The target is a YciI family protein from Actinomycetota.

Target sequence: MQYVMFMIPSVYGSADADEMPSPEMVDAMMTYNQELADAGVLESLNGLHPPTAGVQVRFGADGSSVSEMESAGAVGGYWILNVSSHEAAVEWARRCPALPGDVLELRQIQQMDDFPEDVQDVVAGYDL

Starting nanobody, numbered sequentially along the chain: QVQLQESGGGLVQAGGSLRLSCAASGSIYSIYSMGWYRQAPGKQRELVAHSYQSGEEKYADSVKGRFTISRDNAKNTVYLQMNSLKPEDTAVYYCNALERKSIFQMKAYWGQGTQVTVSS

In silico complex, binder last:
């Protein structure tokens, strides 16, 4: 089973939304990432630039518009996890060295067999 | 894209030896670690051994003193020498490579697996 684990930092709800992490915070997170890797759970991870560098494209009946995004509740980074169960994903999330007020959001990633066969047949025609 | 191909599995009697190989193809310029994992039927996948870019090696307690990991960087190949094999070592063995492109940018690659069967 694959999960995406979104890090939603509480700091994005404050005036310091573009603040860089301390060396101590980086070390704690790299230790955690090493544990994920050692367990064979880590598929990938990416850190993102702060939401102050982000934009949203919104679609309406008359086309699209571009706006700055709200920083509060924005994603700061994510992991892709290979786990045996939902409960295993939750236990890994609990071990994350997150700060008080941070949120980890876990979502299961769709796989090919989650789709009807006629949808699967359409995709089989692409070299993606 | 990186592809990993395991070889060297098979059937061996208890007390015997096997040498697994994993050849990497494609562009692997930022490998953080290469290693071996195993999965027995009905069990979760477990670490067997890692070789880190620093030269550090890590082994599962159950294989220490019996298994040795090594690398041939010229061939982009990692090896697992498995001595004094026990029936409990029976599993599918997977090669793993962990690429790190930046502090917070990592990607894992996995081989298809090779069966190791240790008969009593």
């Amino acid at each position: 089973m694959q999960y995406v684990m979104f890090m939603i930092p509480s700091v994005y709800g404050s005036a310091d939304a573009d603040e860089m992490p301390s060396p101590e915070m980086v070390d704690a997170m790299m230790t955690y990432n090493q544990e994920l890797a050692d367990a064979g759970v880590l598929e990938s991870l990416n850190g993102l630039h702060p939401p102050t560098a982000g934009v949203q494209v919104r679609f309406g009946a008359d086309g699209s518009s571009v706006s700055e995004m709200e920083s509060a509740g924005a994603v700061g980074g994510y992991w892709i996890l290979n786990v045996s169960s939902h409960e295993a994903a939750v236990e890994w999330a609990r071990r994350c060295p997150a700060l008080p007020g941070d949120v980890l959001e876990l979502r299961q990633i769709q796989q090919m067999d989650d789709f009807p066969e006629d949808v699967q047949d359409v995709v089989a025609g692409y070299d993606l | 894209q990186v592809q990993l191909q395991e070889s060297g599995g098979g059937l061996v009697q208890a007390g015997g030896s096997l040498r697994l190989s994993c050849a990497a193809s494609g562009s692997i310029y930022s490998i953080y670690s290469m290693g071996w994992y195993r999965q027995a039927p009905g069990k979760q996948r477990e670490l067997v051994a890692h070789s880190y870019q620093s030269g550090e090696e890590k082994y599962a307690d159950s294989v220490k003193g019996r298994f040795t990991i090594s690398r041939d960087n010229a061939k982009n190949t990692v090896y697992l020498q498995m001595n004094s094999l026990k029936p409990e070592d029976t599993a599918v063995y997977y090669c793993n490579a962990l690429e790190r492109k930046s502090i917070f940018q990592m990607k894992a690659y996995w081989g298809q697996g090779t069966q190791v069967t240790v008969s009593s």

All structures here are computed, and the effect of each mutation is inferred from the predicted interface rather than measured.

The first step, Tyr52Glu/Lys107Asp, is predicted to diminish binding sharply relative to the starting nanobody, our initial reference. Tyr52 in CDR2 lies against the target's Gln34 and hydrogen-bonds to its Asp38, while Lys107 in CDR3 forms a salt bridge with the target's Glu43. The variant has no reliable placement, plausibly because each mutation brings a negative charge toward an acidic partner.

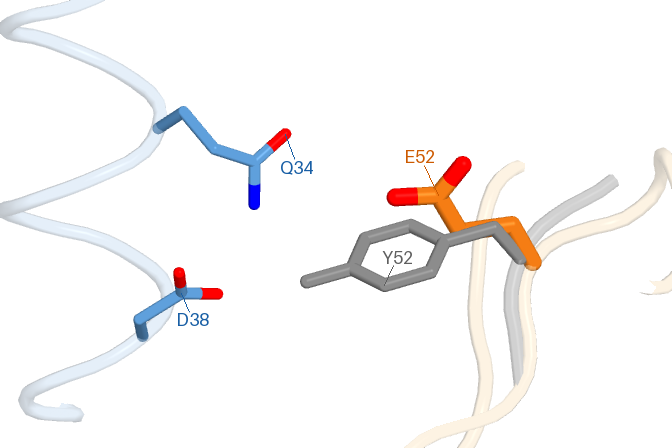
Tyr52Glu near target Gln34 and Asp38, laid onto the reference pose, with the old side chain gray, the new one orange and target residues blue. Each close-up shows one of several predicted models, with close polar atoms joined by dashes; a bond that most other predictions lack is treated as absent in the text.

Tyr52Thr/Arg100Trp/Phe104Thr/Lys107Arg is strongly disfavored by the calculation. In the reference, Phe104 of CDR3 rests on the target's helical Val26, Met29 and Met30, and its backbone hydrogen-bonds to that of target Gly47. Arg100 only grazes target Met30. Threonine offers much less surface than either aromatic ring, but with several mutations and an uncertain pose, no single cause can be assigned.

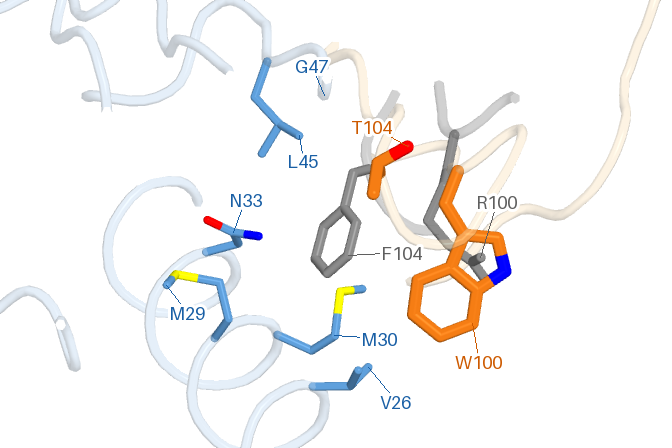
Phe104Thr and Arg100Trp with target Val26, Met29, Met30, Asn33, Leu45 and Gly47.

With Tyr52Asp/Phe104His/Gln105Arg/Lys107Arg, the modelled interface deteriorates severely and no dependable arrangement emerges. Gln105 has only marginal contact with target Leu45 and Asn46, and arginine preserves the charge at 107. The likelier liabilities are an aspartate facing the target's Asp38 and a smaller, more polar ring on its hydrophobic patch.

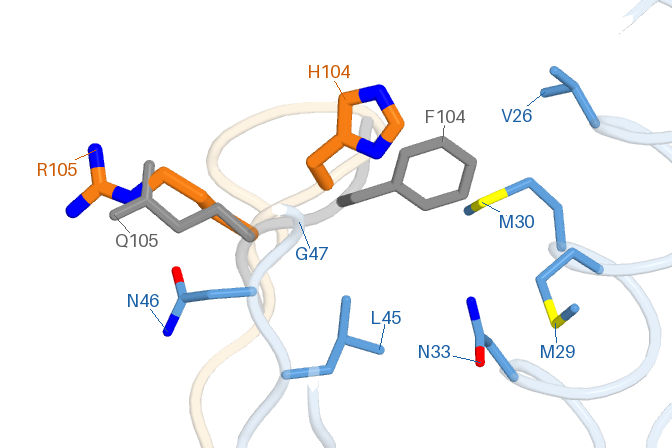
Phe104His and Gln105Arg beside target Val26, Met29, Met30, Leu45, Asn46 and Gly47.

Phe104Leu alone is predicted to be highly damaging. Leucine is still hydrophobic, yet the model can no longer settle the nanobody on the target. This isolated change suggests that the surface formed by target Val26, Met29 and Met30 needs more than nonpolar character, probably the reach and flat face of a large ring.

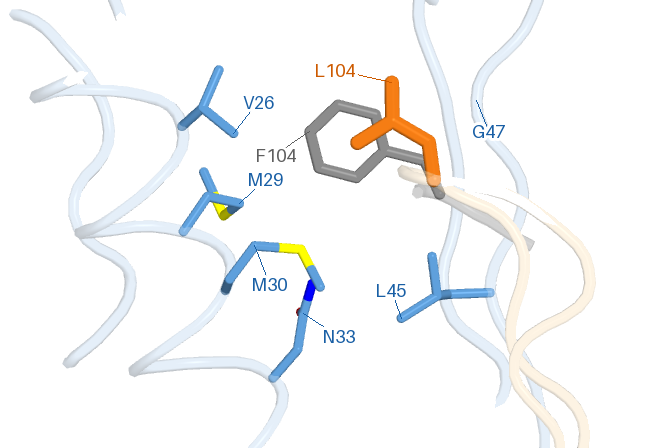
Phe104Leu among target Val26, Met29, Met30, Asn33, Leu45 and Gly47.

Phe104Pro/Lys107Phe is expected to be a much weaker binder, and its position on the target is unresolved. Proline removes the ring at 104 and has no backbone NH, which could disturb pairing with target Gly47. Phenylalanine at 107 cannot replace the salt bridge to target Glu43.

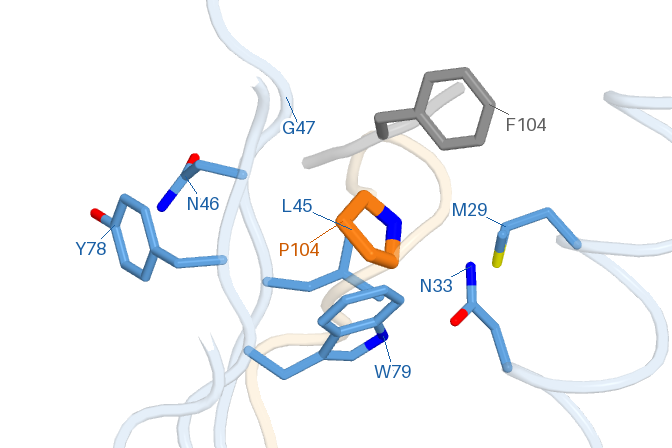
Phe104Pro laid onto the reference pose, near target Met29, Asn33, Leu45, Asn46 and Gly47.

The calculation heavily disfavors Tyr52His/Ala108Gly. Ala108 in CDR3 touches target Glu43 and pairs with it backbone to backbone, at the edge of a target strand. Glycine may loosen that pairing, while histidine may fall short of tyrosine's reach to target Asp38. No trustworthy pose is available to test either idea.

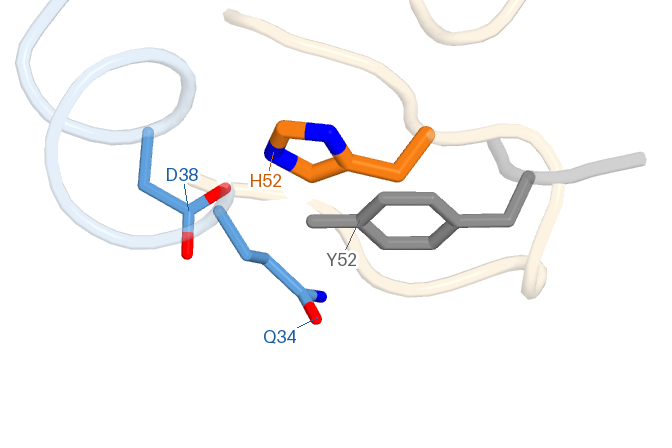
Tyr52His next to target Gln34 and Asp38.

Tyr32Gly/His50Asn/Tyr52Ser/Phe104Glu is predicted to diminish binding. Tyr32 in CDR1 had packed against and hydrogen-bonded to target Gln34, but neither Gly32 nor Ser52 holds a lasting contact. Asn50 in CDR2, like the histidine, only skims the target. Glu104 keeps the backbone bond to Gly47 but leaves the hydrophobic patch, and binder Met106 shifts from target Leu42 to Met30. Backbone pairing thus survives, apparently without making up for the lost side-chain contacts.

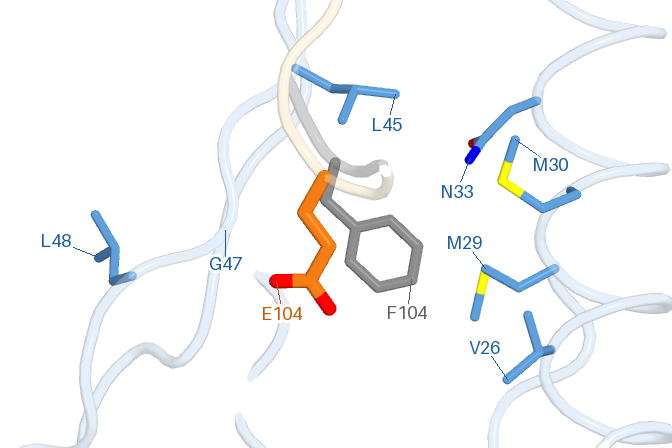
Phe104Glu with target Val26, Met29, Met30, Leu45 and Gly47.

His50Arg is predicted to boost binding and becomes the reference. Like histidine, arginine makes only glancing contact with target Ala37 and Asp38, and the visible gain lies elsewhere, as binder Met106 now packs against target Met30 and Asn33. A positive charge near Asp38 may help, though the local contacts do not establish this.

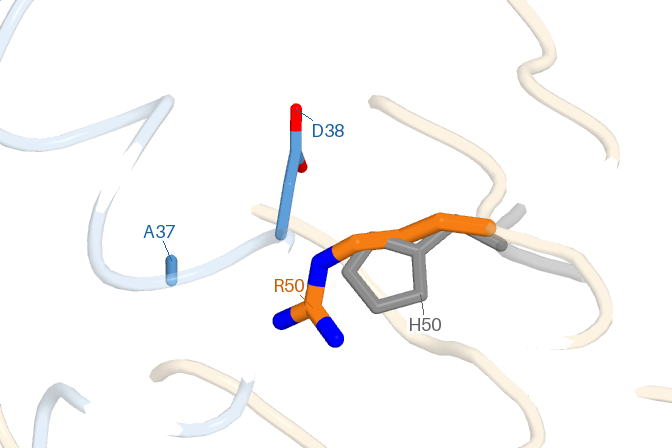
His50Arg beside target Ala37 and Asp38.

The modelled interface deteriorates greatly with Lys58Ser/Phe104Lys/Met106Phe/Ala108Tyr, leaving no credible pose. Serine gives up the salt bridge from CDR2 Lys58 to target Asp38, and lysine puts a charge on the hydrophobic patch. The new rings replace Met106, which contacts target Met30, Asn33 and Leu45, and the small Ala108. Their own effects cannot be separated from the rest.

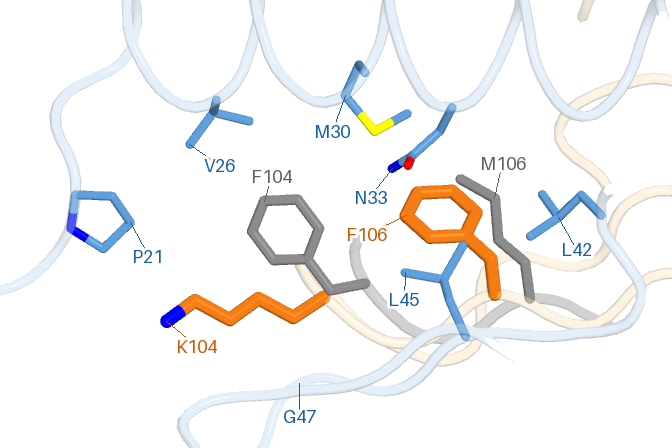
Phe104Lys and Met106Phe near target Val26, Met30, Asn33, Leu42, Leu45 and Gly47.

Phe104Trp/Met106Trp is favored by the calculation, and both mutations join Arg50 in the reference. Trp104 retains the contacts with target Val26, Met29 and Met30 and adds packing on Gly47. Trp106 keeps Met30, Asn33 and Leu45 while extending to Gln34 and Leu42. Both backbone bonds, to Gly47 and Leu45, persist. Binder Gln44 and Leu98 also gain packing on target Ser84 and Ala37, respectively. The broad indole rings probably fill the space between helix and strand more fully, although the credit belongs to the pair.

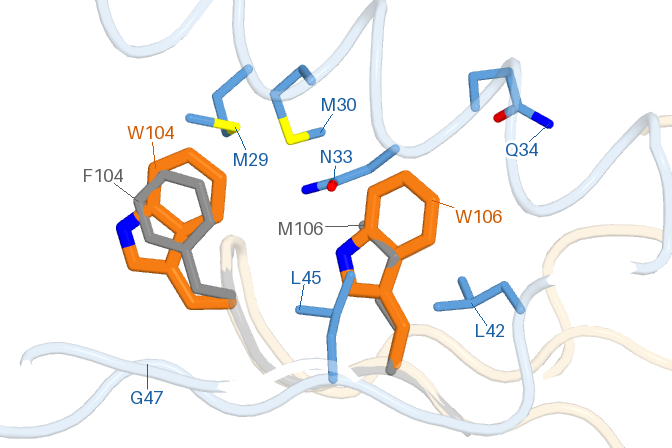
Phe104Trp and Met106Trp against target Met29, Met30, Asn33, Gln34, Leu42, Leu45 and Gly47.

Arg100Val/Gln105Phe/Trp106Val/Lys107Gly is expected to bind far more weakly, and the model cannot place it with confidence. Arg100 and Gln105 are peripheral in the reference. More likely causes are valine's inability to span the surface covered by Trp106, and a glycine at 107 that removes the salt bridge to target Glu43 and adds flexibility.

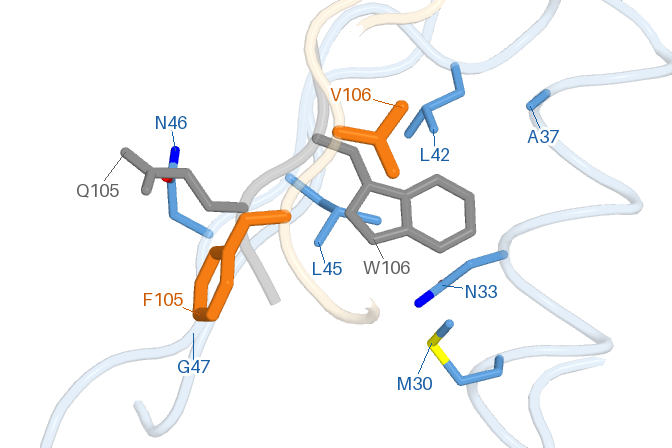
Gln105Phe and Trp106Val laid onto the reference pose, with target Met30, Asn33, Leu42, Leu45 and Asn46.

The single CDR3 mutation Ile103Arg is predicted to be very damaging. Isoleucine just brushes target Val26 and Met30, whereas arginine packs against both, and neighboring Trp104 loses its packing on target Gly47. These changes hardly explain so large an effect. Charge may be unwelcome on this nonpolar surface, and added contact is evidently no guarantee of improvement.

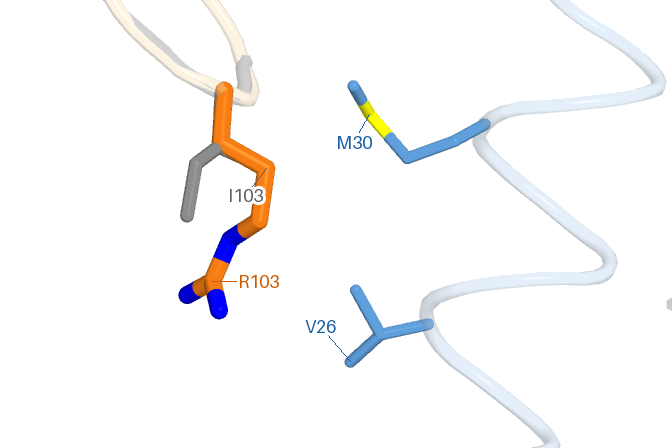
Ile103Arg alongside target Val26 and Met30.

Arg50Asn/Leu98Met/Trp106Ser/Ala108His is predicted to diminish binding greatly, with no well-defined complex. Serine strips away the large ring between the target's helix and strand, and asparagine removes the charge near its Asp38. The effects of replacing CDR3 Leu98, which rests on target Ala37, and of enlarging Ala108 are hidden among these losses.

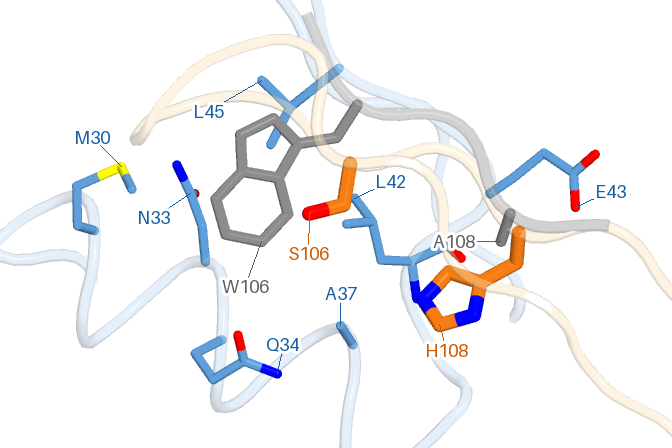
Trp106Ser and Ala108His laid onto the reference pose, near target Met30, Asn33, Gln34, Leu42, Glu43 and Leu45.

For Lys107Tyr/Ala108His, the modelled interface deteriorates markedly. Tyr107 trades the salt bridge with target Glu43 for packing on Ser44 and Asn46 and a hydrogen bond to Asn46. His108 still touches Glu43 but loses the backbone pairing, bonding to the backbone of target Leu42 instead. Binder Tyr32 gains contacts with target Gln34, Ala37 and Asp38, but framework Tyr37 loses its bonds to the Ala37 and Asp38 backbone and its packing on Gly40. The nanobody seems to shift, forfeiting anchors that the new contacts cannot replace.

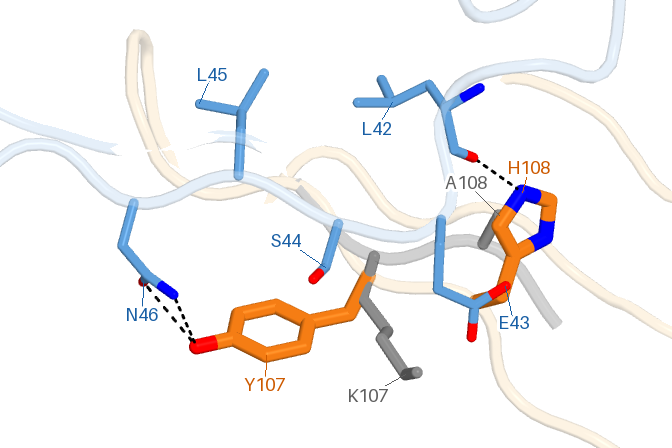
Lys107Tyr and Ala108His along target Leu42, Glu43, Ser44, Leu45 and Asn46.

Ser30Gly/Tyr52Gln/Leu98Met/Ile103Pro is predicted to be advantageous and is carried forward as the reference. Gln52 hydrogen-bonds to target Gln34, replacing tyrosine's bond to Asp38, and the flexible Met98 reaches target Leu42 as well as Ala37. Pro103 lightly touches Val26, Met30, Asn33 and Leu45 and may steady the loop. Binder Arg100 gains packing on target Met30 as Trp104 gives it up. Position 30 in CDR1 has no stable contact before or after, and no mutation can be credited individually.

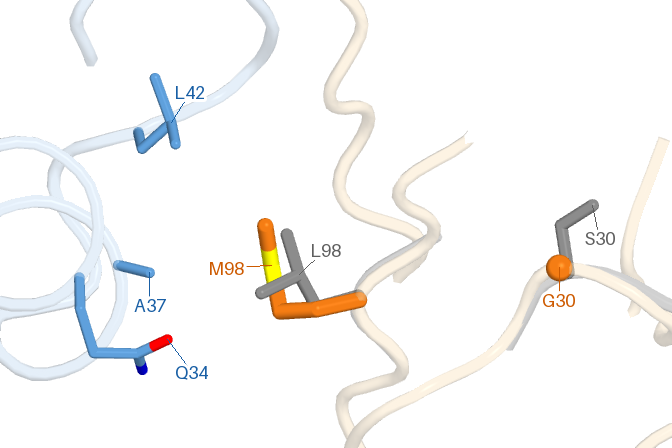
Leu98Met and Ser30Gly, shown with target Gln34, Ala37 and Leu42.

Arg50Tyr/Met98Ile is strongly disfavored by the calculation. In the current reference, Arg50 packs against target Asp38 and forms a salt bridge with it, whereas tyrosine only skirts Gln34 and Asp38. The branched Ile98 loses methionine's hold on target Ala37 and Leu42, and binder Tyr37 loses its bond to the Asp38 backbone. Losses of both charge and reach probably contribute.

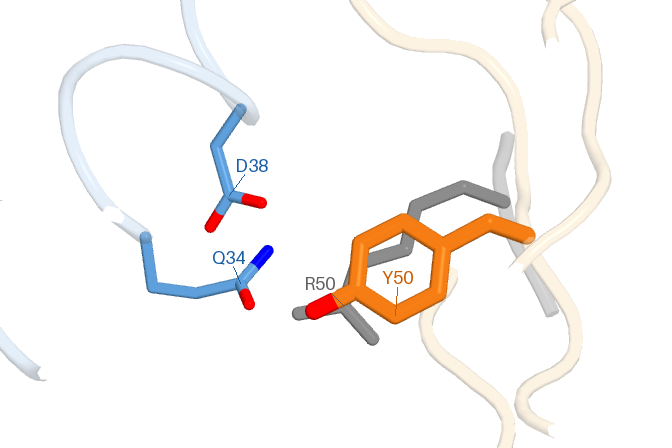
Arg50Tyr near target Gln34 and Asp38.

The best design overall carries Ser30Gly/His50Arg/Tyr52Gln/Leu98Met/Ile103Pro/Phe104Trp/Met106Trp. It has a confidently modelled interface and is expected to be a much stronger binder than the starting nanobody.

Final sequence: QVQLQESGGGLVQAGGSLRLSCAASGSIYGIYSMGWYRQAPGKQRELVARSQQSGEEKYADSVKGRFTISRDNAKNTVYLQMNSLKPEDTAVYYCNAMERKSPWQWKAYWGQGTQVTVSS

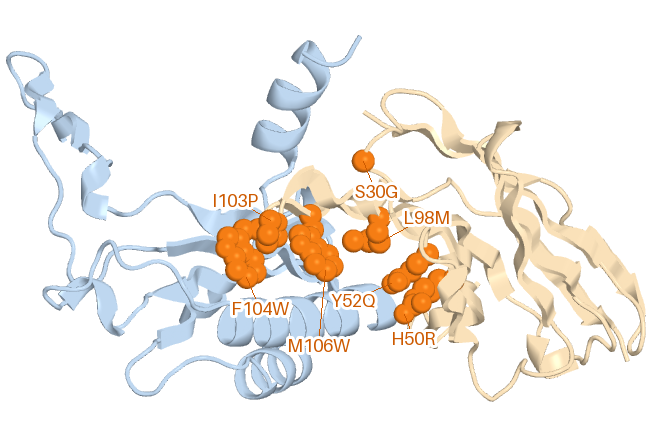
The final complex, with the target pale blue, the binder pale orange and side chains that differ from the start as orange spheres.

Against this target, the predictions favor a CDR3 whose backbone at 104, 106 and 108 pairs with target Gly47, Leu45 and Glu43. Large aromatics at 104 and 106, best as a tryptophan pair, cover the surface from Val26 and Met29 to Leu42 and Leu45. Position 108 fares best as alanine, and methionine at 98 suits target Ala37 and Leu42.

Around the target's Asp38, the calculations favor positive charge from Arg50 and Lys58, with framework Tyr37 bonding to the nearby backbone. Tyr32 and Gln52 supply hydrogen bonds to target Gln34, and framework Gln44 bonds to Ser84. Lys107 is retained, although its salt bridge is not among the final contacts.

The predictions disfavor leucine at 104 and arginine at 103 even as single mutations. On the weaker evidence of combined changes, they also argue against small or charged residues at 104, small ones at 106, acids at 52 or 107, and glycine or bulky rings at 108.